# Changing a Minibinder for an XRE Family Regulator, One Question at a Time

The target is an XRE family transcriptional regulator from Streptomyces, and the binder is a minibinder.

Target sequence: MQSRATQRTCGEEIAVPSTEEAVHKAVVETGIPEIVRYLQEVLGQKLTAFIAGTTDPKNVARWSRGDHSPRPDTERKLRAAFQVFQLLQQYDSEGVVRAWFIGMNPHLDDESPAEVLRDGRLREVLSAARLFTQS

Starting binder sequence: DDDDDDEDADEVFLELIIELLKDSSEEFSEEDFPEEFQELLREIEENGAKKISKKQRRLFRKYFNPYIRAFFRKQRQ

Folding the sequences together gives this model.
């Protein structure tokens, strides 16, 4: 049963613990099919596939249904994207956060967070996301 | 099945940029951007870029980031 503050829909309860603690817990407790379904919803299938390092949306669909498991490196990219989105969503709308994934980021040497996630440089993207929440 | 081919990555990424700009099209107008950025977007949309150059990245950072962020913050409100 979901009892934590899981999203910022108008009228929902205020999250009690730190936003980062709640996001970390969600990342650990959420299975890959659910993570992929969430990412498809908020990032779209094409961007999700790009971050995962595949150009084939059928792979994303298979992961979302639980028919196949992504490789460990791909799973880490997807979990990092989920963590970053969940964190940033607490500070801005879904559209702004999606745009942040695509926009060139000066803290990432003018690469986009999506590109850097695809490259597997996951800690750099999380650091950039934390800076975004402070701006 | 497909491999993890990076040769298509720049094309897919540029398509994502164009799609995001089109999603904001209600407020998009050529007047919002300098001619050099408008020409860049047209070139990418029509021909696709094999690789995103450093100059192109600077133009995106300079014009894309502020425009898209402002647009979607208005949508949130």
């Amino acid at each position: 049963m979901q009892s934590r503050a899981t999203q910022r829909t108008c009228g929902e309860e205020i999250a009690v613990p730190s936003t980062e603690e709640a996001v970390h817990k969600a990342v650990v407790e959420t299975g890959i099919p659910e993570i992929v379904r969430y990412l498809q919803e908020v990032l779209g299938q094409k961007l999700t596939a790009f971050i995962a390092g595949t150009t084939d949306p059928k792979n994303v669909a298979r992961w979302s249904r639980g028919d196949h498991s992504p490789r460990p490196d791909t799973e880490r990219k997807l979990r990092a994207a989920f963590q970053v989105f969940q964190l940033l969503q607490q500070y801005d709308s879904e559209g702004v956060v999606r745009a942040w994934f695509i926009g060139m980021n000066p803290h990432l040497d003018d690469e986009s967070p999506a590109e850097v996630l695809r490259d597997g440089r996951l800690r750099e993207v999380l650091s950039a996301a934390r800076l975004f929440t402070q701006s | 099945d497909d491999d993890d081919d990076d040769e298509d990555a720049d094309e897919v990424f540029l398509e994502l940029i164009i799609e995001l700009l089109k999603d904001s099209s209600e407020e998009f107008s050529e007047e919002d951007f300098p001619e050099e950025f408008q020409e860049l977007l047209r070139e990418i949309e029509e021909n696709g870029a094999k690789k995103i150059s450093k100059k192109q990245r600077r133009l995106f950072r300079k014009y894309f980031n502020p425009y898209i962020r402002a647009f979607f913050r208005k949508q949130r409100q």

Every structure and every effect on binding described here is computed; none has been measured.

## 1. Positions 13 and 61

What becomes of the starting design, our first reference, when it takes two mutations together: phenylalanine 13 to glutamine on helix 1, and arginine 61 to lysine on helix 3?

Result: the modelled interface deteriorates sharply, and the reference stays as it was. In the reference, the binder's Phe13 packs against the target's Phe50, Ile102, Met104, Ser112 and Glu115, while the binder's Arg61 packs on Pro106 and Asp110 and forms a salt bridge with Asp110. With both mutations, the model cannot settle on a way to dock the design. Polar Gln13 probably suits the nonpolar neighbors poorly, but the pair leaves the blame unshared.

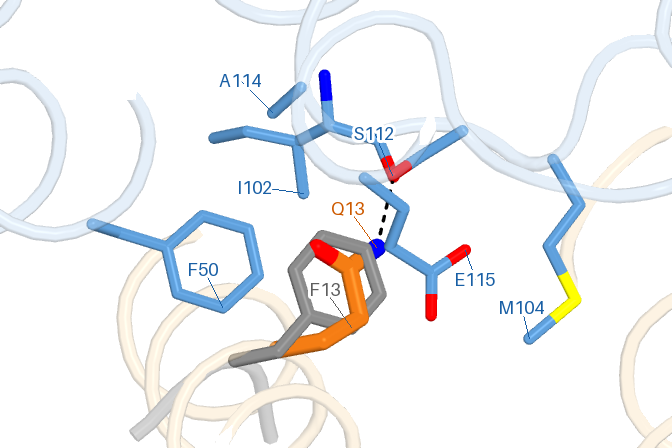
Phenylalanine 13 to glutamine, old side chain gray and new one orange, with the target's Phe50, Ile102, Met104, Ser112, Ala114 and Glu115 in blue. Dashes in these pictures mark polar contacts in a single prediction; a bond that most other predictions lack is treated as absent in the text.

## 2. Position 10

Helix 1 of the binder carries an acidic residue at position 10. What does the mutation aspartate 10 to threonine do?

Result: the modelled interface improves, and this design becomes the reference. Asp10 sits near the target's Glu115, negative beside negative. Thr10 makes no steady contact of its own, so the gain is likely to come from removing a repulsion rather than from adding a grip.

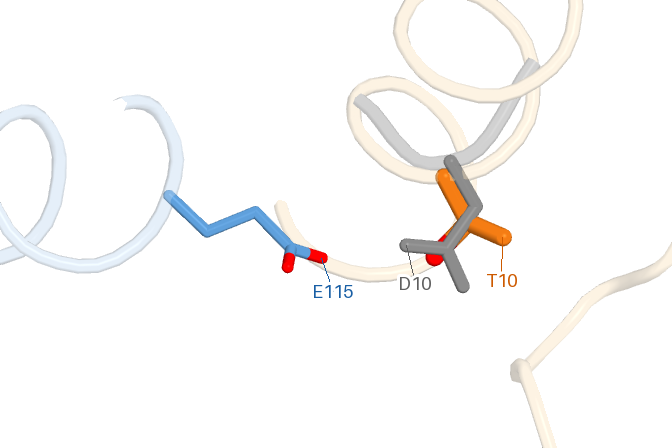
Aspartate 10 to threonine, shown with the target's Glu115.

## 3. Position 13

Threonine 10 is now in place. On that background, how does the design respond to phenylalanine 13 to lysine, this time with no second mutation?

Result: the modelled interface deteriorates sharply, and the reference is kept. Phe13 again starts out packed among Phe50, Ile102, Met104, Ser112 and Glu115 of the target; with Lys13, no trustworthy docking emerges. Glu115 might have welcomed a positive charge, yet the loss suggests that a nonpolar ring matters more in this mostly greasy spot.

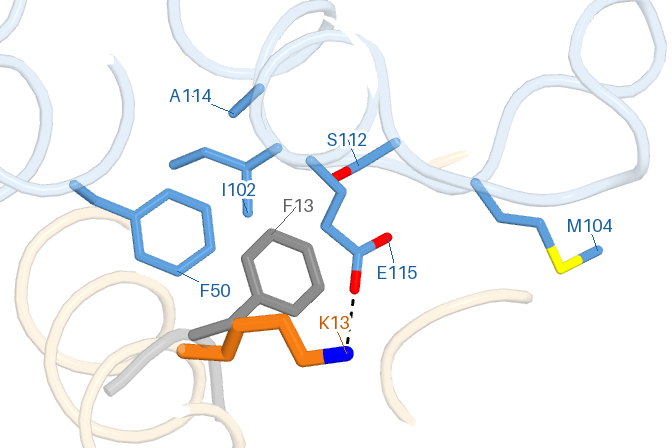
Phenylalanine 13 to lysine, shown with the target's Phe50, Ile102, Met104, Ser112, Ala114 and Glu115.

## 4. Positions 19 and 73

Now two mutations at once: glutamate 19 to arginine on helix 1, and arginine 73 to isoleucine on helix 3. Where does the modelled interface go?

Result: it improves, and both mutations join Thr10 in the new reference. On paper the pair gives up two salt bridges, Glu19 with the target's Lys46 and Arg73 with the target's Asp92. Arg19 even lies near Lys46, positive beside positive, while Ile73 packs on Val96.

The binder also shifts its pose. Asp1 picks up a salt bridge with the target's Arg71 and Arg61 reaches Met104, but Phe13 loses Met104, Glu15 loses its salt bridge with Lys46, and Leu16 loses Leu47. Ile73 against Val96 is a sensible nonpolar match, though the contacts don't show which mutation helps.

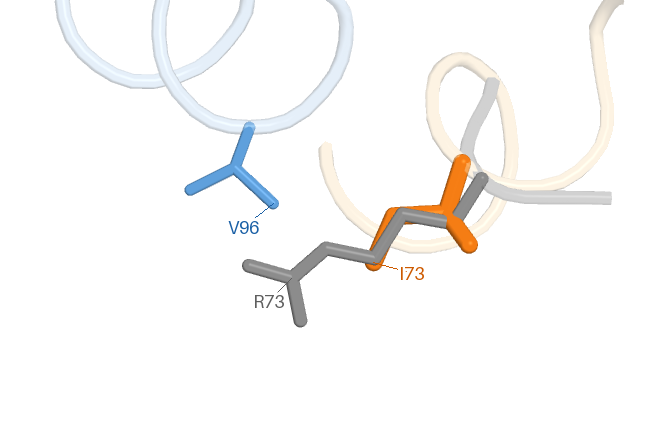
Arginine 73 to isoleucine, with the old binder laid onto the new pose and the target's Val96 drawn.

## 5. Positions 4 and 72

Can the design take aspartate 4 to glutamate on helix 1 along with phenylalanine 72 to histidine on helix 3?

Result: the modelled interface deteriorates sharply, so neither mutation is kept. Asp4 only grazes the target's Thr55, whereas Phe72 packs on Gly95, Arg98, Ala99 and Ile102. The altered design has no docking the model trusts. Histidine is more polar than phenylalanine, which may cost it at this nonpolar contact, but the two mutations were not separated.

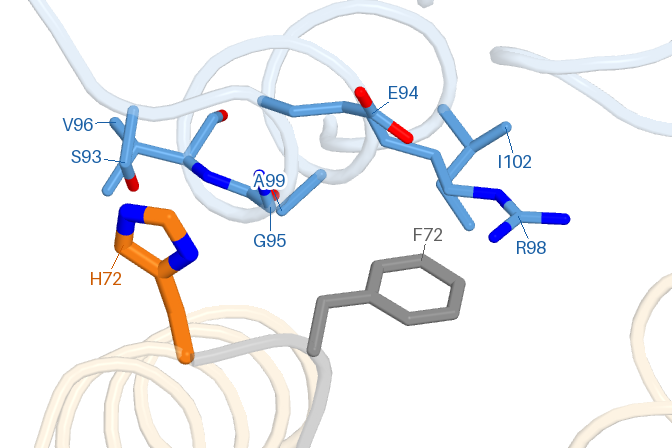
Phenylalanine 72 to histidine, laid onto the earlier design's pose, with the target's Ser93, Glu94, Gly95, Val96, Arg98, Ala99 and Ile102.

## 6. Position 9

Helix 1 has a small residue at position 9. What follows from alanine 9 to isoleucine?

Result: the modelled interface deteriorates sharply; Ala9 remains. This alanine lies at the fringe of the target's Phe50 and Arg118, touching both lightly. Once isoleucine replaces it, the docking can no longer be predicted with confidence. The likeliest reason is size: there may be no room here for a larger side chain.

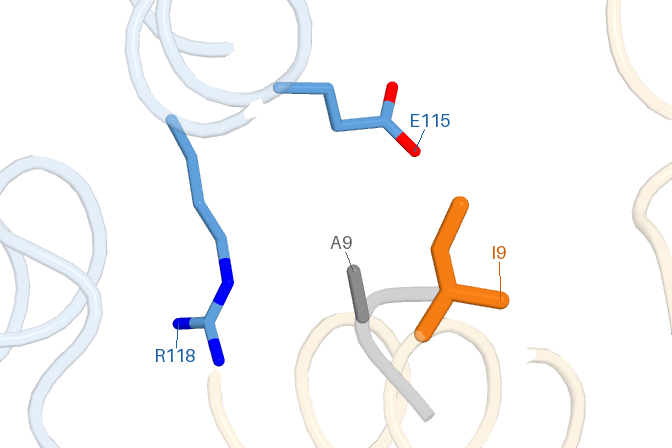
Alanine 9 to isoleucine, laid onto the earlier design's pose, with the target's Glu115 and Arg118.

## 7. Position 75

Near the end of helix 3, what does glutamine 75 to glutamate bring?

Result: the modelled interface holds about level, and the reference does not change. Gln75 has no steady partner on the target. Glu75 gains a salt bridge with the target's Arg98, while Asp1 of the binder loses its packing on Arg71. Opposite charges do meet here, but the new pairing seems to add little overall.

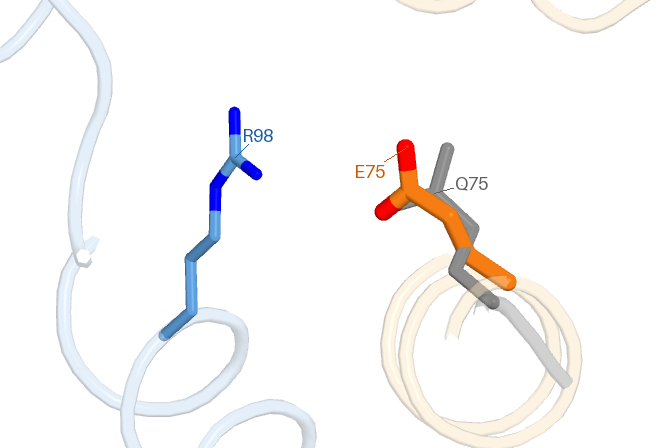
Glutamine 75 to glutamate, shown with the target's Arg98.

## 8. Positions 10 and 57

Suppose threonine 10 to arginine on helix 1 is combined with arginine 57 to histidine on helix 3. How does this design fare?

Result: the modelled interface deteriorates sharply, and the reference stands. Thr10 barely meets Glu115. Arg57 does far more: it packs on the target's Met104, Asp110 and Glu111, its side chain hydrogen-bonds to the backbone of Asp110, and it forms a salt bridge with Glu115. The mutated design finds no dependable docking. Histidine is shorter and usually carries less positive charge, a plausible cause, though Arg10 may share in it.

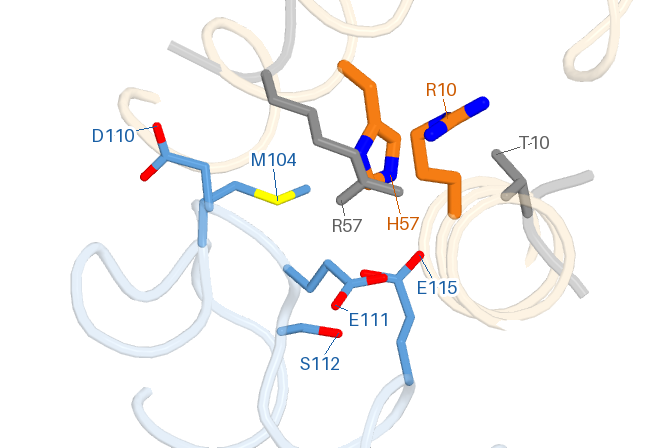
Arginine 57 to histidine and threonine 10 to arginine, laid onto the earlier design's pose, with the target's Met104, Asp110, Glu111, Ser112 and Glu115.

## 9. Positions 4 and 57

And if position 57 becomes nonpolar? The mutations are aspartate 4 to glutamate and arginine 57 to leucine.

Result: the modelled interface deteriorates sharply, and both are dropped. At stake are the same Arg57 contacts, with Met104, Asp110, Glu111 and Glu115 of the target, plus the faint touch of Asp4 on Thr55. No reliable docking remains. Leucine has no charge to offer Asp110, Glu111 or Glu115, which probably hurts, but again the mutations came as a pair.

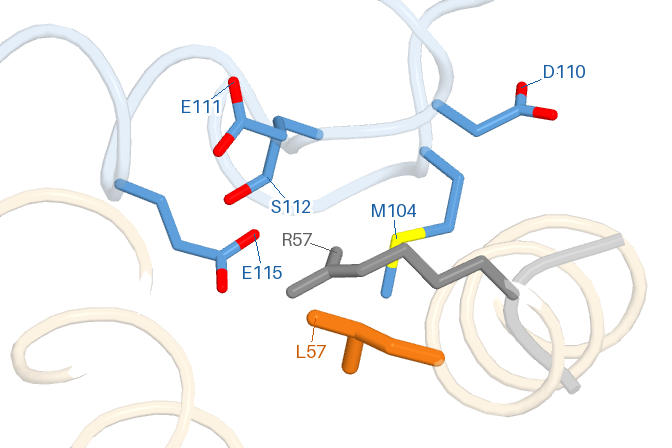
Arginine 57 to leucine, laid onto the earlier design's pose, with the target's Met104, Asp110, Glu111, Ser112 and Glu115.

## 10. Position 65

Asparagine and glutamine carry the same amide group, on side chains of different length. What does asparagine 65 to glutamine do on helix 3?

Result: the modelled interface deteriorates sharply, and Asn65 stays. Its side chain hydrogen-bonds to the backbone of the target's Met104 and packs on Gly103. With Gln65, the predicted docking loses its certainty. Since the chemical group is unchanged, the added length is the natural suspect.

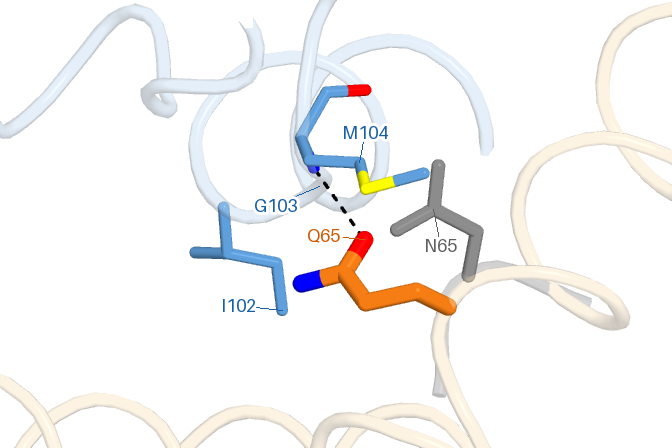
Asparagine 65 to glutamine, shown with the target's Ile102, Gly103 and Met104.

## 11. Position 54

Helix 3 also carries a lysine at position 54. How does the design answer lysine 54 to histidine?

Result: the modelled interface deteriorates sharply, so the lysine is retained. Lys54 forms a salt bridge with the target's Asp109; with His54 there is no docking to rely on. Histidine is shorter and mostly uncharged at neutral pH, so it is probably a weaker partner for an acidic residue.

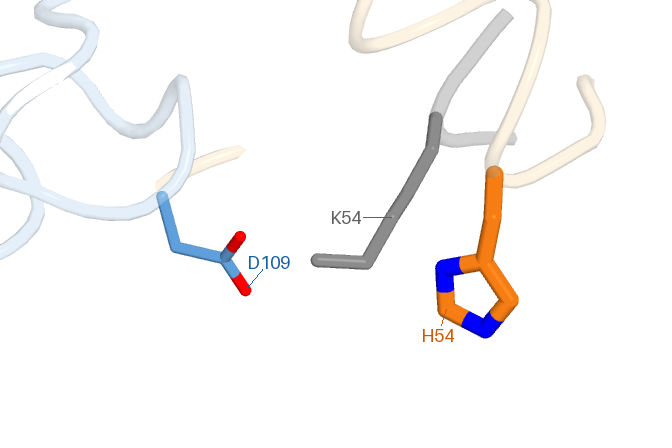
Lysine 54 to histidine, laid onto the earlier design's pose, with the target's Asp109.

## 12. Positions 1 and 75

What if the two ends of the binder change together, aspartate 1 to glutamate in the leading loop and glutamine 75 to asparagine on helix 3?

Result: the modelled interface is essentially unchanged, and the reference is kept. Asp1 had packed on the target's Arg71 and formed a salt bridge with it; Glu1 has no steady contact. Asn75 brushes Arg98, where Gln75 held nothing firmly. The Arg71 salt bridge therefore looks dispensable, at least in this pairing.

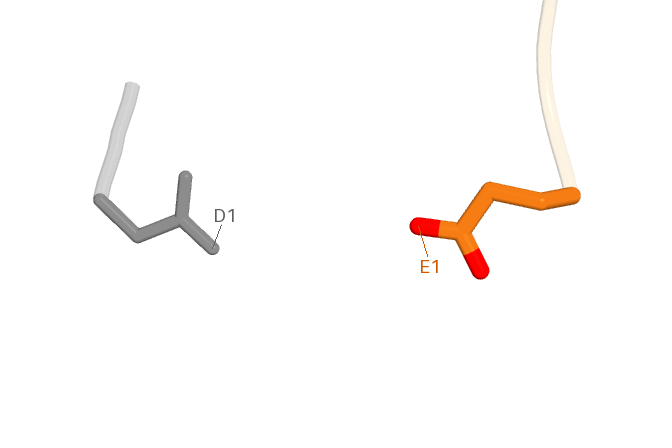
Aspartate 1 to glutamate, with the old binder laid onto the new pose and no target residue close enough to draw.

## 13. Position 72

Take phenylalanine 72 to tyrosine, a mutation that keeps the ring and adds a hydroxyl. Does the modelled interface move?

Result: hardly at all, and Phe72 stays in the reference. Tyr72 packs on the same target residues as before, Gly95, Arg98, Ala99 and Ile102, and the binder's Ile17 now reaches Ile102 as well. Keeping the aromatic ring presumably preserves the contact.

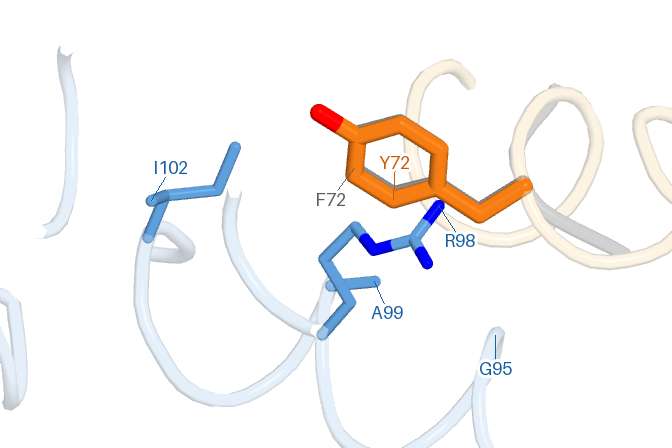
Phenylalanine 72 to tyrosine, shown with the target's Gly95, Arg98, Ala99 and Ile102.

## 14. Positions 17 and 72

Next, two nonpolar residues turn polar: isoleucine 17 to glutamate on helix 1 and phenylalanine 72 to glutamine on helix 3. What is the effect?

Result: the modelled interface deteriorates sharply, and the reference remains. The pose shifts. Glu17 packs on the target's Ile102, and Gln72 touches Val96 and Ala99 but gives up Gly95, Arg98 and Ile102. Elsewhere Glu15 regains Lys46, Leu16 regains Leu47 and Leu20 gains Ala99, while Asp1 loses Arg71. These gains don't rescue the design, perhaps because polar chains now face nonpolar surface; which mutation weighs more is unknown.

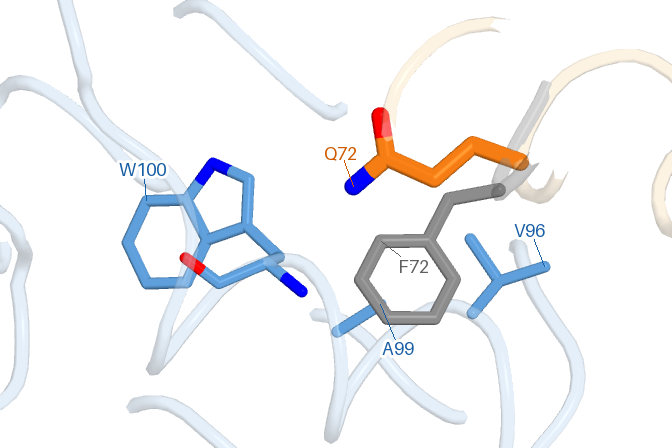
Phenylalanine 72 to glutamine, with the old binder laid onto the new pose and the target's Val96, Ala99 and Trp100.

## 15. Positions 16 and 20

Leucine and isoleucine have the same atoms, arranged differently. What happens on helix 1 with leucine 16 to isoleucine and leucine 20 to isoleucine?

Result: the modelled interface improves, and both isoleucines enter the reference, alongside Thr10, Arg19 and Ile73. Ile16 keeps the target's Phe50 but drops Lys46, and Ile20 still just grazes Ile102. Ile17 gains Ile102, while Ile68 loses it and Asp1 loses Arg71. These contacts don't account for the improvement, nor do they divide it between the two mutations.

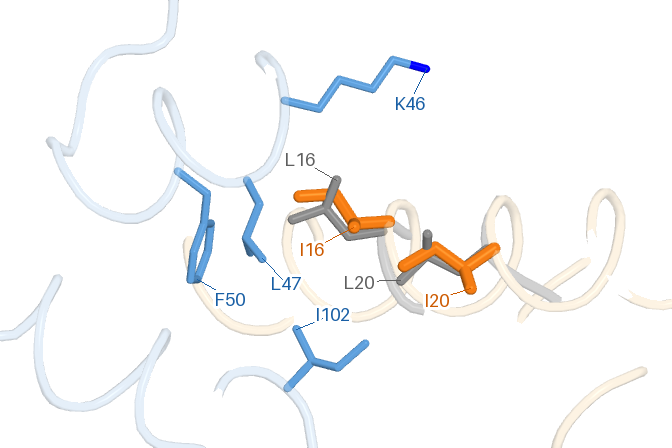
Leucine 16 to isoleucine and leucine 20 to isoleucine, shown with the target's Lys46, Leu47, Phe50 and Ile102.

## 16. Positions 65 and 72

On this newer reference, how do asparagine 65 to glutamine and phenylalanine 72 to tyrosine behave as a pair?

Result: the modelled interface deteriorates sharply, and neither is adopted. The binder docks differently. Gln65 hydrogen-bonds to the backbone of the target's Ile102 instead of Met104, and Tyr72 packs on Ala99, Trp100 and Phe132 rather than on Gly95, Arg98, Ala99 and Ile102. On the earlier reference, Gln65 alone was harmful and Tyr72 alone was not, so the longer Gln65 is the likelier cause.

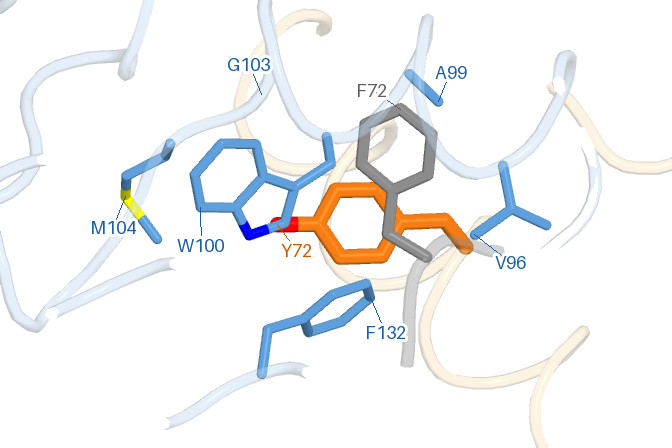
Phenylalanine 72 to tyrosine, with the old binder laid onto the new pose and the target's Val96, Ala99, Trp100, Gly103, Met104 and Phe132.

## 17. Position 9

The surroundings of position 9 have changed since it was last examined. What does alanine 9 to isoleucine do now?

Result: the modelled interface deteriorates sharply, and Ala9 is kept. In this reference Ala9 packs properly on the target's Phe50 and Arg118, and with Ile9 the model again finds no docking it can stand behind. Crowding by the larger side chain remains the simplest inference.

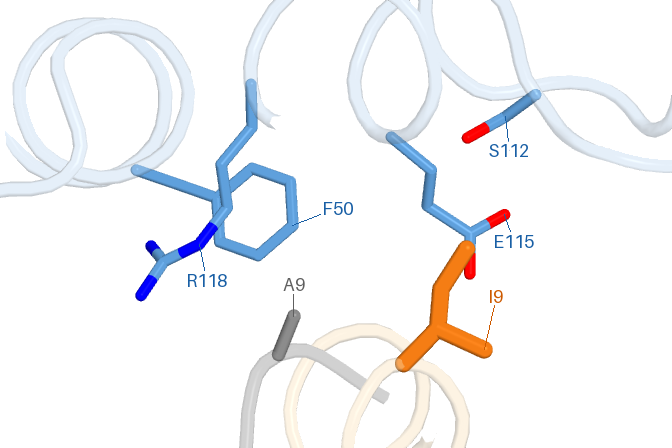
Alanine 9 to isoleucine, laid onto the earlier design's pose, with the target's Phe50, Ser112, Glu115 and Arg118.

## 18. Position 63

Tyr63 on helix 3 has no steady contact with the target. What does tyrosine 63 to glycine do to the design?

Result: the modelled interface deteriorates sharply, and Tyr63 stays. No direct contact explains this. Glycine removes the whole side chain and tends to loosen helices, so the damage may lie in the binder's own fold.

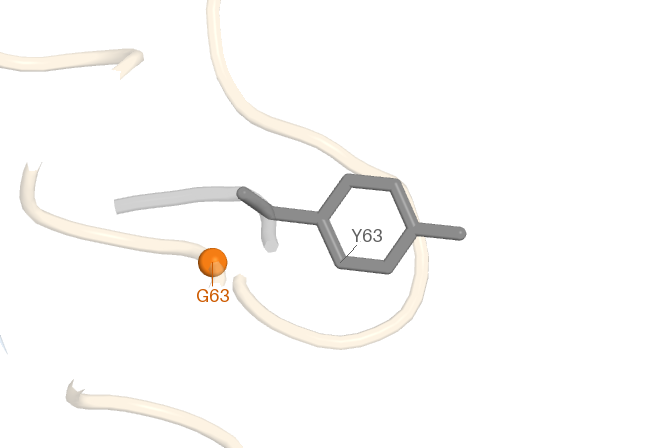
Tyrosine 63 to glycine, laid onto the earlier design's pose, with no target residue close enough to draw.

## 19. Position 75

Finally, glutamine 75 to glutamate returns on the newer reference. Is anything different?

Result: the modelled interface stays about where it was, and Gln75 is kept. Glu75 only skims the target's Arg98, without the salt bridge seen on the earlier background. A charge that finds no firm partner would be expected to matter little.

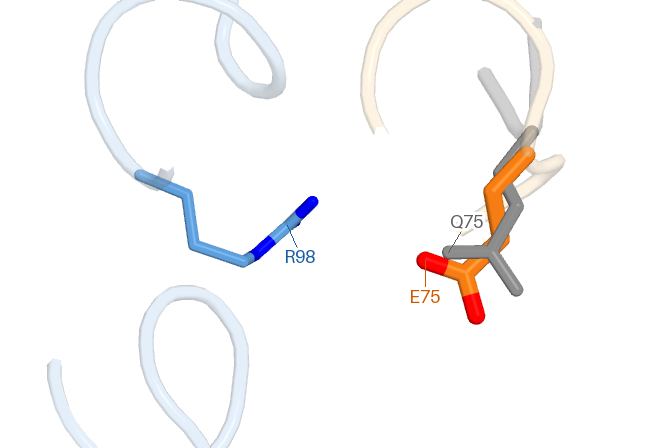
Glutamine 75 to glutamate, shown with the target's Arg98.

## The best design

The best design is the one carrying Thr10, Ile16, Arg19, Ile20 and Ile73. Its modelled interface is far better than that of the starting design, and its docking is predicted with confidence.

Final binder sequence: DDDDDDEDATEVFLEIIIRILKDSSEEFSEEDFPEEFQELLREIEENGAKKISKKQRRLFRKYFNPYIRAFFIKQRQ

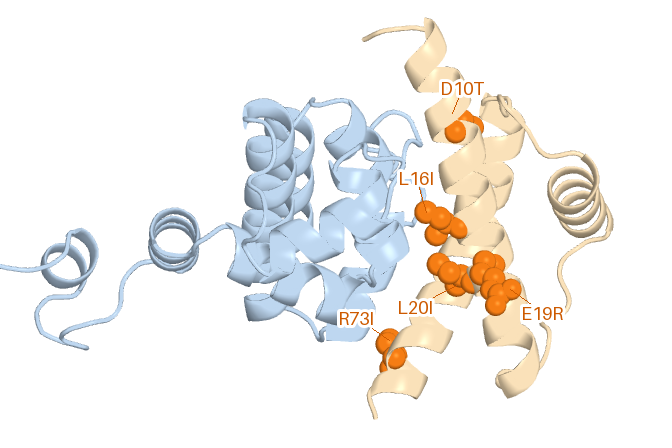
The whole final complex, target pale blue and binder pale orange, with the side chains that differ from the start as orange spheres.

## What this target wants from a binder

The predictions favor a nonpolar helix 1 face against the target's Phe50 and Ile102. Position 13 wants phenylalanine: lysine fails alone, and glutamine fails alongside a second mutation. Position 9 wants a small residue, since isoleucine fails on two backgrounds. Isoleucine at 16 and 20 is favored as a pair. At position 10, avoid a negative charge near the target's Glu115.

On helix 3, position 72 wants an aromatic, nonpolar contact. Phenylalanine serves, and tyrosine does equally well alone; histidine and glutamine appear only in failing pairs. Position 65 wants asparagine, and the longer glutamine is disfavored.

The target's acidic stretch, Asp109, Asp110 and Glu115, favors positive partners: Lys54, Arg57 and Arg61. Only the lysine was tested alone, so the case for the two arginines rests on their contacts and on failures of paired mutations.

Isoleucine 73 beside Val96 is favored together with Arg19, their shares unknown. Positions 1 and 75 look tolerant and are poor places to seek gains. Tyr63 is a reminder to protect residues that never touch the target.